An arginine on a helix of Immunity protein 22, from Lysobacter, stood out at the site modelled here, where it met aspartates and a tyrosine from a nanobody's CDR2.

Target sequence, possibly one domain of the protein: MIDDTARGMISVWMGTTTQSPQAFERYLDGMEASGSGCPAHRDFGCDFLDADFFIAYATAGHRPVPVETLVLEVGTHTPQTERAILARCHELGVVEGNALYFYDHCSFHEEQPGRFYNELRFIGSFANPRQAR

Starting nanobody: QVQLQESGGGLVQAGGSLRLSCAVSGSIFSSYIAGWYRQAPGKQREFVASIYPDGDELYRDSVKGRFTISRDNAKNTVYLQMNSLKPEDTAVYYCNALEIDSDDPDNYYYYWGQGTQVTVSS

Computed backbone of the complex, before any changes:
């Protein structure tokens, strides 16, 4: 479930969608409106996703790329956070993808480990400091 | 053309050690993310370890503390020291190099070796 009060954390989802770009984008329609019927609200267990902090990205033409390149589109501040994300990708067997979500200042707890969120896997919630320790 | 050639595989008893080598030819090796993957029969290829240009190392959890990745940029070679080997480490081990264009991350090149067999007997 979403905890959007977890300042200094970033939550990341990655994988491969087979949807058109338009269908992939429509999943988030109404994400800032309670009661909108936004599919993401049900899947993430919330009634609001803050578009200033919840970001979606997909590759041009939905071409699969290595997760090492995909992670560069996540809103991290240090190589240490990027490497932590990559380590989790590797443990989950996510070696390439064409899409991601990240939610800055948020932690997320899966109720059903390993489920998909609009065809993406939850990678984890990570400390996202602006400076390496 | 960039070519990768693994060596050092073989048969070893559980608890033993092996050192794999991967010679990389034809390009600027020091800017690559270099790594090792493995694949057992009937299973998907899985990540083992990688080493980044800045020297950071990543490991699969099941090999941490037993395996060590290293790189010799002067020899264009990446190594995998495998200690305390277990039967579940039995697989074909593949060397991998990933080159990402720093000016355009959507431009990348994957290079793979042909693999070297590691067999750990109980």
């Amino acid at each position: 479930m979403i905890d959007d009060t977890a300042r200094g954390m970033i939550s990341v989802w990655m994988g491969t969608t087979t949807q058109s770009p338009q269908a992939f984008e429509r999943y988030l329609d109404g994400m800032e409106a309670s009661g909108s019927g936004c599919p993401a609200h049900r899947d993430f267990g919330c009634d609001f996703l803050d578009a200033d902090f919840f970001i979606a990205y997909a590759t041009a033409g939905h071409r699969p790329v290595p997760v090492e390149t995909l992670v560069l589109e996540v809103g991290t501040h240090t190589p240490q956070t990027e490497r932590a994300i990559l380590a989790r990708c590797h443990e989950l067997g996510v070696v390439e993808g064409n899409a991601l979500y990240f939610y800055d200042h948020c932690s997320f707890h899966e109720e059903q480990p390993g489920r998909f969120y609009n065809e993406l896997r939850f990678i984890g919630s990570f400390a996202n400091p602006r400076q390496a320790r | 053309q960039v070519q990768l050639q693994e060596s050092g595989g073989g048969l070893v008893q559980a608890g033993g050690s092996l050192r794999l080598s991967c010679a990389v030819s034809g390009s600027i090796f020091s800017s690559y993310i270099a790594g090792w993957y493995r694949q057992a029969p009937g299973k998907q290829r899985e990540f083992v370890a990688s080493i980044y240009p800045d020297g950071d190392e990543l490991y699969r959890d099941s090999v941490k503390g037993r395996f060590t990745i290293s790189r010799d940029n002067a020899k264009n070679t990446v190594y995998l020291q495998m200690n305390s080997l277990k039967p579940e480490d039995t697989a074909v081990y593949y060397c991998n190099a990933l080159e990402i264009d720093s000016d355009d991350p959507d431009n990348y090149y994957y290079y793979w070796g042909q693999g070297t067999q590691v067999t750990v007997s109980s």

That arginine was R83, and the site also included a loop around P66 and helical residues such as E68 and H90. Numbering runs sequentially along each chain and follows no antibody scheme. All structures and outcomes were computed, and none was tested by experiment.

## Mutant 1

S102->R changed a CDR3 serine that had no stable contact with the target. The mutant was predicted to bind better and became the best design so far. The arginine found no steady partner either, so the contacts left the gain unexplained.

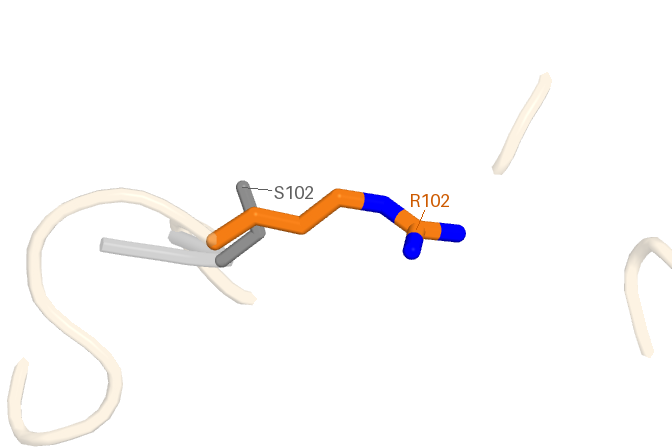
S102->R, with the old side chain gray and the new one orange; target residues, blue in close-ups, are too distant to appear. Here and below, any dashes link polar atoms that lie close in one sampled model; the text counts only contacts that most of the models share.

## Mutant 2

L98->R replaced a CDR3 leucine that rested against the target's P66 and E68. It was predicted to be severely damaging and was discarded. No reliable binding mode emerged. Despite the nearby glutamate, a long, charged side chain probably fitted this space poorly.

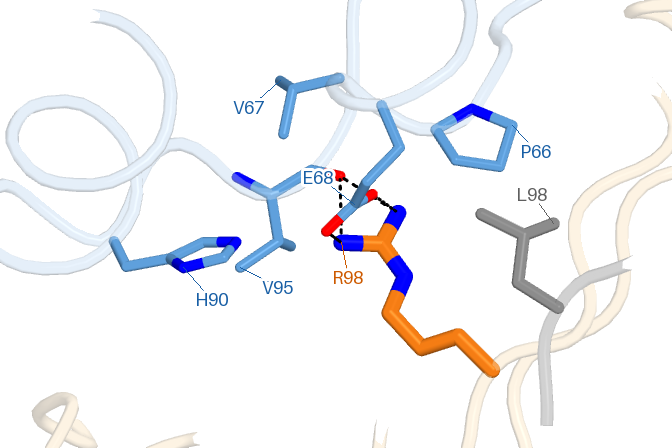
L98->R beside target residues P66, V67, E68, H90 and V95.

## Mutant 3

In D106->M + Y108->V, the CDR3 aspartate had only grazed target Y57, whereas the tyrosine had hydrogen-bonded to the backbone of target P64 and lain against V65, P66 and T69. The pair was predicted to be strongly deleterious and was dropped. The nanobody could not be placed with confidence. Losing the well-connected tyrosine was the likelier cause, though neither mutation was tested alone.

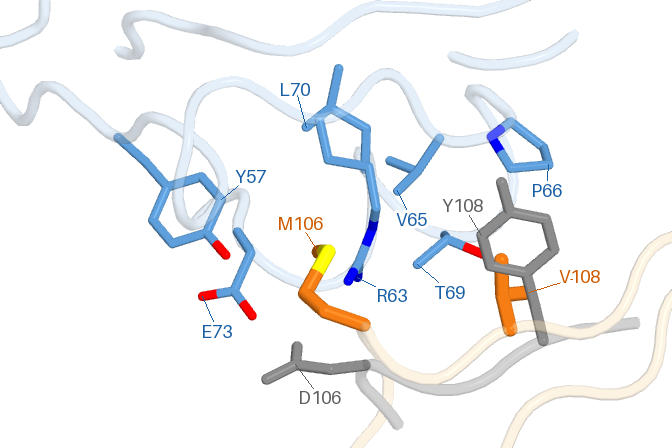
D106->M + Y108->V, with target residues including Y57, V65, P66 and T69.

## Mutant 4

Y52->F + I100->P altered a CDR2 tyrosine touching target R83 and L86, and a CDR3 isoleucine touching target E68 and T69. Predicted binding was far worse, and neither mutation was kept. With no dependable model of the complex, the missing hydroxyl and a proline-induced distortion of CDR3 both remained possible causes.

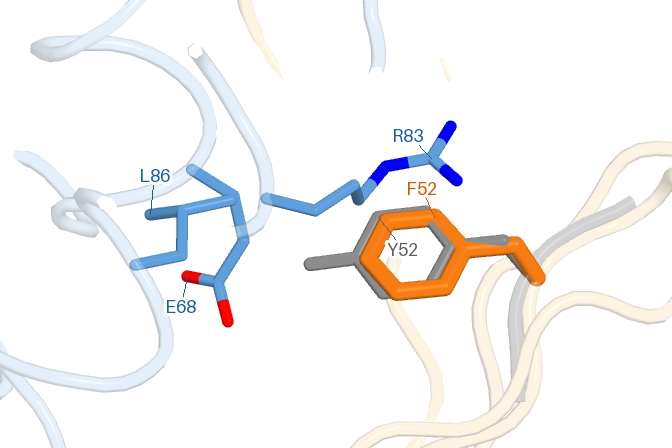
Y52->F laid onto the earlier design's pose, near target E68, R83 and L86.

## Mutant 5

F29->S + P105->A changed residues in CDR1 and CDR3, neither of which had a steady target contact in the best design so far. The modelled interface improved, and both mutations were carried forward. S29 stayed unengaged, but A105 lay against target T69 and E73 and formed a backbone hydrogen bond to T69. Removing proline frees a backbone NH and relaxes the chain, which may have let the loop settle, although S29 could also have contributed.

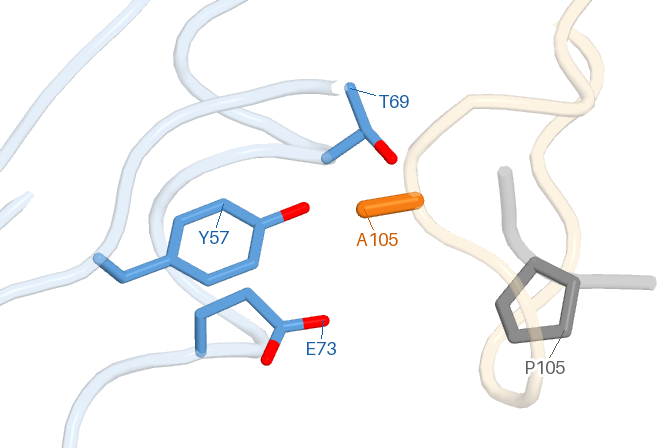
P105->A, with the old binder laid onto the new pose, near target Y57, T69 and E73.

## Mutant 6

R102->P + Y108->F replaced an arginine that by now formed a salt bridge with target E82, and the tyrosine bonded to the backbone of target P64. The combination was predicted to be highly damaging and was rejected. F108 still covered target V65 and P66 but lacked the hydroxyl for the hydrogen bond. P102 had no stable contact, and binder A105 lost its bond to target T69. Either mutation might have loosened CDR3.

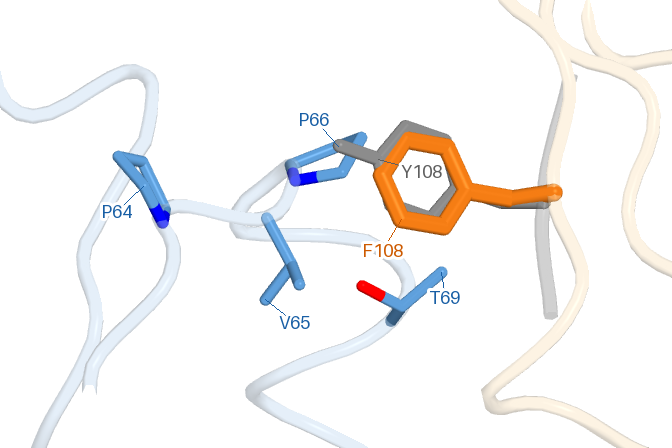
Y108->F beside target P64, V65, P66 and T69.

## Mutant 7

Y109->N + Y110->L exchanged adjacent CDR3 tyrosines, of which only Y110 had a steady contact, with target P66. The pair was predicted to be beneficial and joined the best design so far. N109 had no lasting partner and L110 only brushed P66, but binder D106 gained a hydrogen bond to the backbone of target A60. The benefit may therefore have come indirectly, through a shift of the loop.

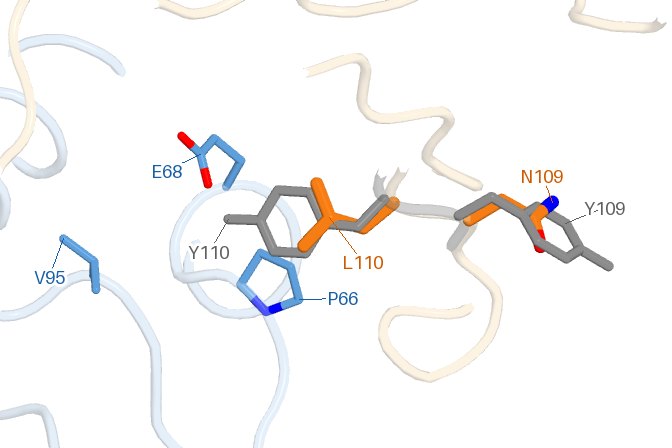
Y109->N + Y110->L near target P66, E68 and V95.

## Mutant 8

L58->F + L98->P changed a CDR2 leucine lying against target R83 and the CDR3 leucine on target P66 and E68. This mutant was predicted to bind far worse and was set aside. It gave no trustworthy complex, as with arginine at 98. Loss of L98 was thus a plausible cause, though the bulkier F58 could not be excluded.

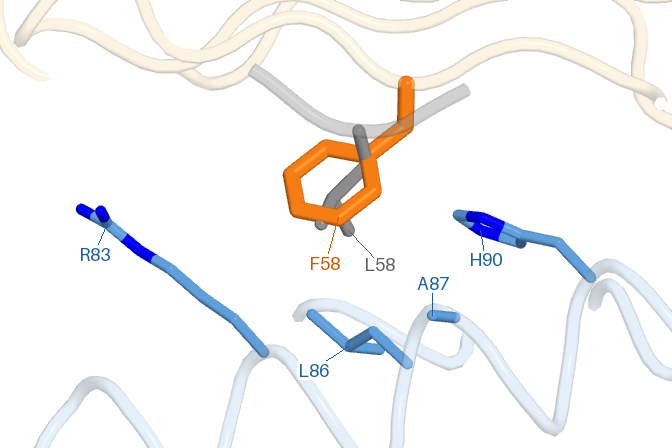
L58->F beside target R83, L86, A87 and H90.

## Mutant 9

Y52->Q + R102->I removed the ring spanning target R83 and L86, and the arginine that touched target L72 and paired with E82. The modelled interface deteriorated sharply, so both were dropped. Q52 retained only R83 and I102 only L72. Binder L58 lost its contact with R83, while binder A105 gained packing against target T69. Weaker nonpolar cover of the R83 helix may explain part of the decline.

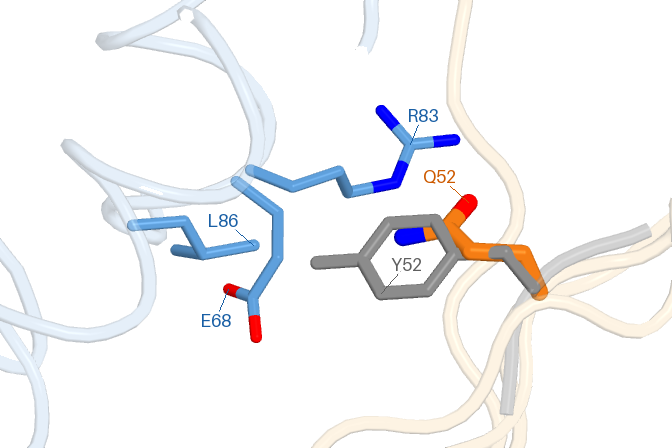
Y52->Q beside target E68, R83 and L86.

## Mutant 10

R102->D + D106->E reversed the charge facing target E82 and lengthened the aspartate bonded to target A60. The result was predicted to be neutral, and the best design so far stood. D102 lost the salt bridge and scarcely reached target L72. E106 kept the backbone bond, leaned on target T59 and A60, and paired with target R63. Binder L98 and I100 gained contact with target T69, while binder D104 approached the like-charged target E73. Gains and losses may have cancelled.

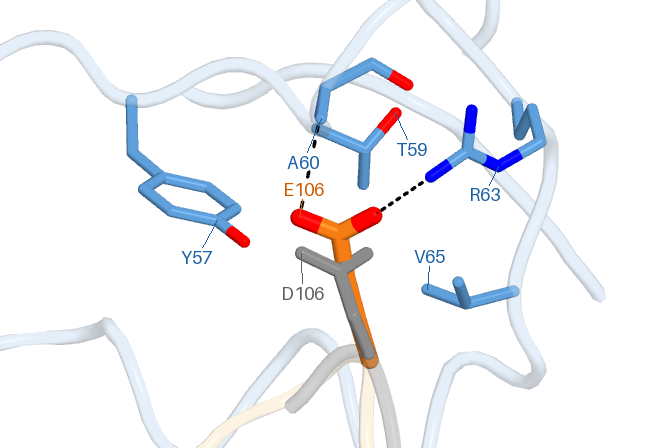
D106->E among target Y57, T59, A60, R63 and V65.

## Mutant 11

D101->V + R102->K replaced an aspartate that skimmed target L72 and the arginine contacting target L72 and E82. The pair was predicted to be tolerated, without benefit, and was not adopted. V101 had no steady contact, and K102 merely grazed L72. Binder L98 and I100 picked up target T69 and L72 respectively, and binder D104 again neared target E73. Lost once more at no net cost, the E82 salt bridge appeared dispensable.

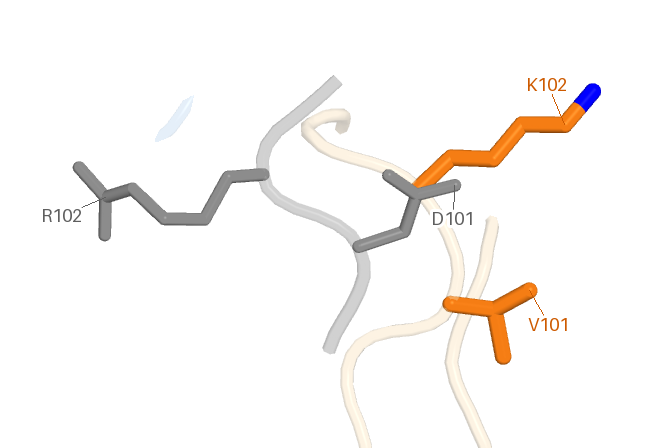
D101->V + R102->K, with the old binder laid onto the new pose and no target residue close enough to draw.

## Mutant 12

Y52->V, made alone, shortened the side chain resting on target R83 and L86. It was predicted to be deleterious, and the tyrosine stayed. V52 made no stable contact and binder D54 lost its salt bridge to R83, although binder A105 gained packing on target T69. The ring may have helped hold the arginine near its acidic partners.

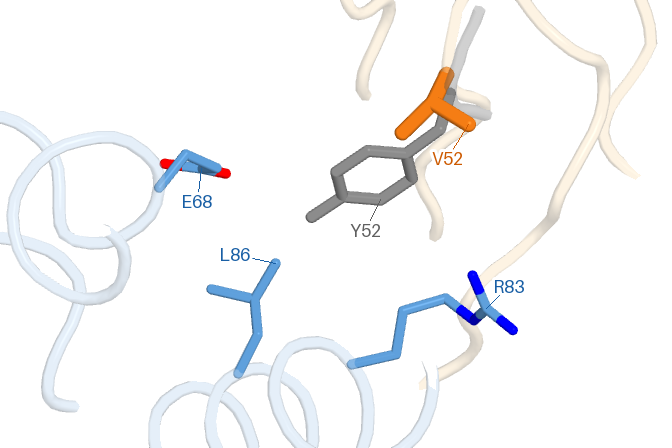
Y52->V near target E68, R83 and L86.

## Mutant 13

L98->D put an acid in place of the leucine against target P66 and E68. Predicted binding fell steeply, and the mutation was discarded. No credible docked arrangement was found. Repulsion from E68 was possible, but since arginine had also fared badly, lost hydrophobic packing was the more general explanation.

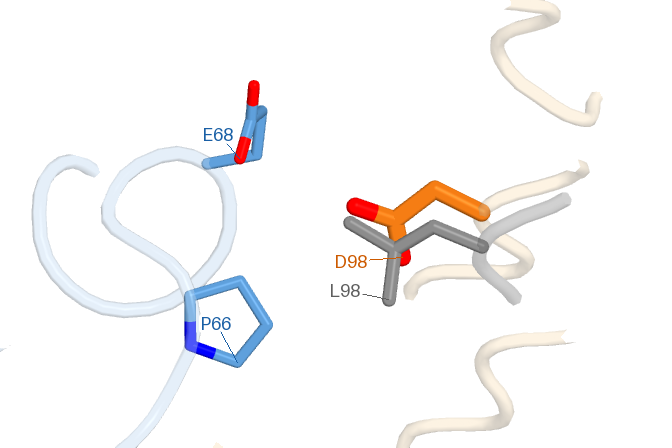
L98->D beside target P66 and E68.

## Mutant 14

Y52->L substituted an aliphatic side chain for the ring on target R83 and L86. The mutant was predicted to bind worse and was not retained. L52 reached R83 but not L86, while binder A105 again gained packing on target T69. Like glutamine and valine, leucine apparently could not span both helical residues.

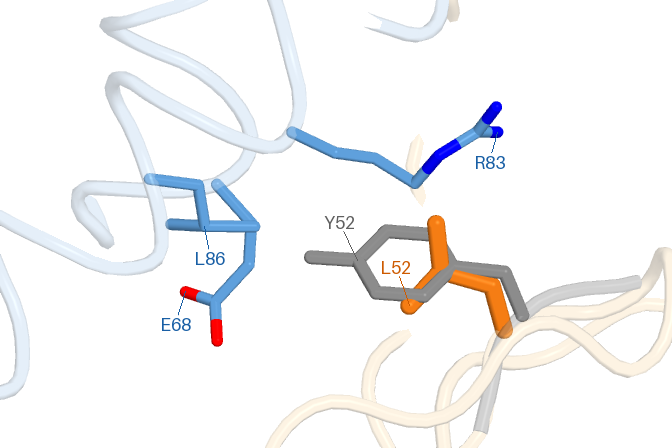
Y52->L near target E68, R83 and L86.

## Mutant 15

D56->Y + L58->D altered CDR2 partners of target R83, the first salt-bridged to it and the second lying against it. The modelled interface deteriorated, and the pair was rejected. Y56 rested on R83 in place of the salt bridge, and binder Y52 lost contact with that arginine. D58 hydrogen-bonded to target H90 and binder Y37 met target V95, but these gains seemingly did not offset the disruption around R83.

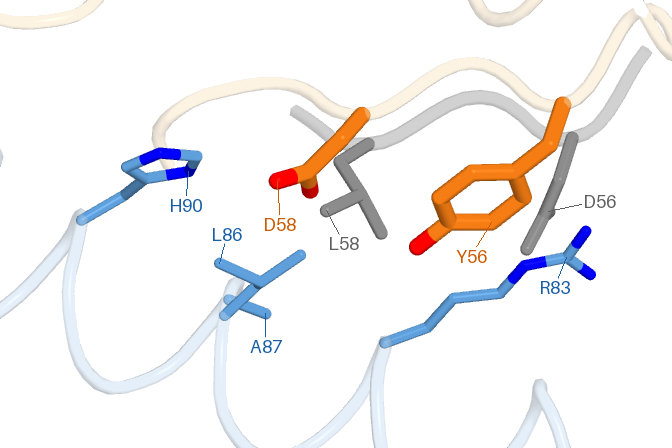
D56->Y + L58->D beside target R83, L86, A87 and H90.

## What the target wants

The best design overall carried F29->S + S102->R + P105->A + Y109->N + Y110->L. It had a confidently modelled interface and was predicted to bind far better than the starting nanobody.

Final sequence: QVQLQESGGGLVQAGGSLRLSCAVSGSISSSYIAGWYRQAPGKQREFVASIYPDGDELYRDSVKGRFTISRDNAKNTVYLQMNSLKPEDTAVYYCNALEIDRDDADNYNLYWGQGTQVTVSS

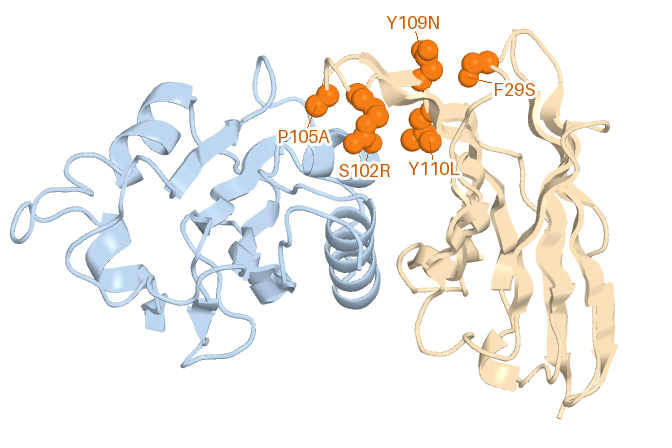
The final complex, with the target pale blue, the binder pale orange and side chains that differ from the start as orange spheres.

The predictions favored a binder that surrounded target R83 with acids at 54 and 56, leucine at 58, and a tyrosine at 52 that also reached target L86. Around target P66, they favored a nonpolar leucine at binder position 98 and a tyrosine at 108 able to bond to the P64 backbone. The evidence was firmest for 52 and 98, which were mutated singly; 56, 58 and 108 changed only in pairs, and 54 was never varied.

The favored CDR3 also had alanine at 105, with its backbone bonded to target T69, and an acid at 106 bonded to target A60. Position 102 accepted either charge in the combinations tried, and 109 and 110 needed no rings. The models argued against charge at 98, smaller nonaromatic residues at 52 and, less certainly, loss of the hydroxyl at 108 or proline at 98, 100 or 102.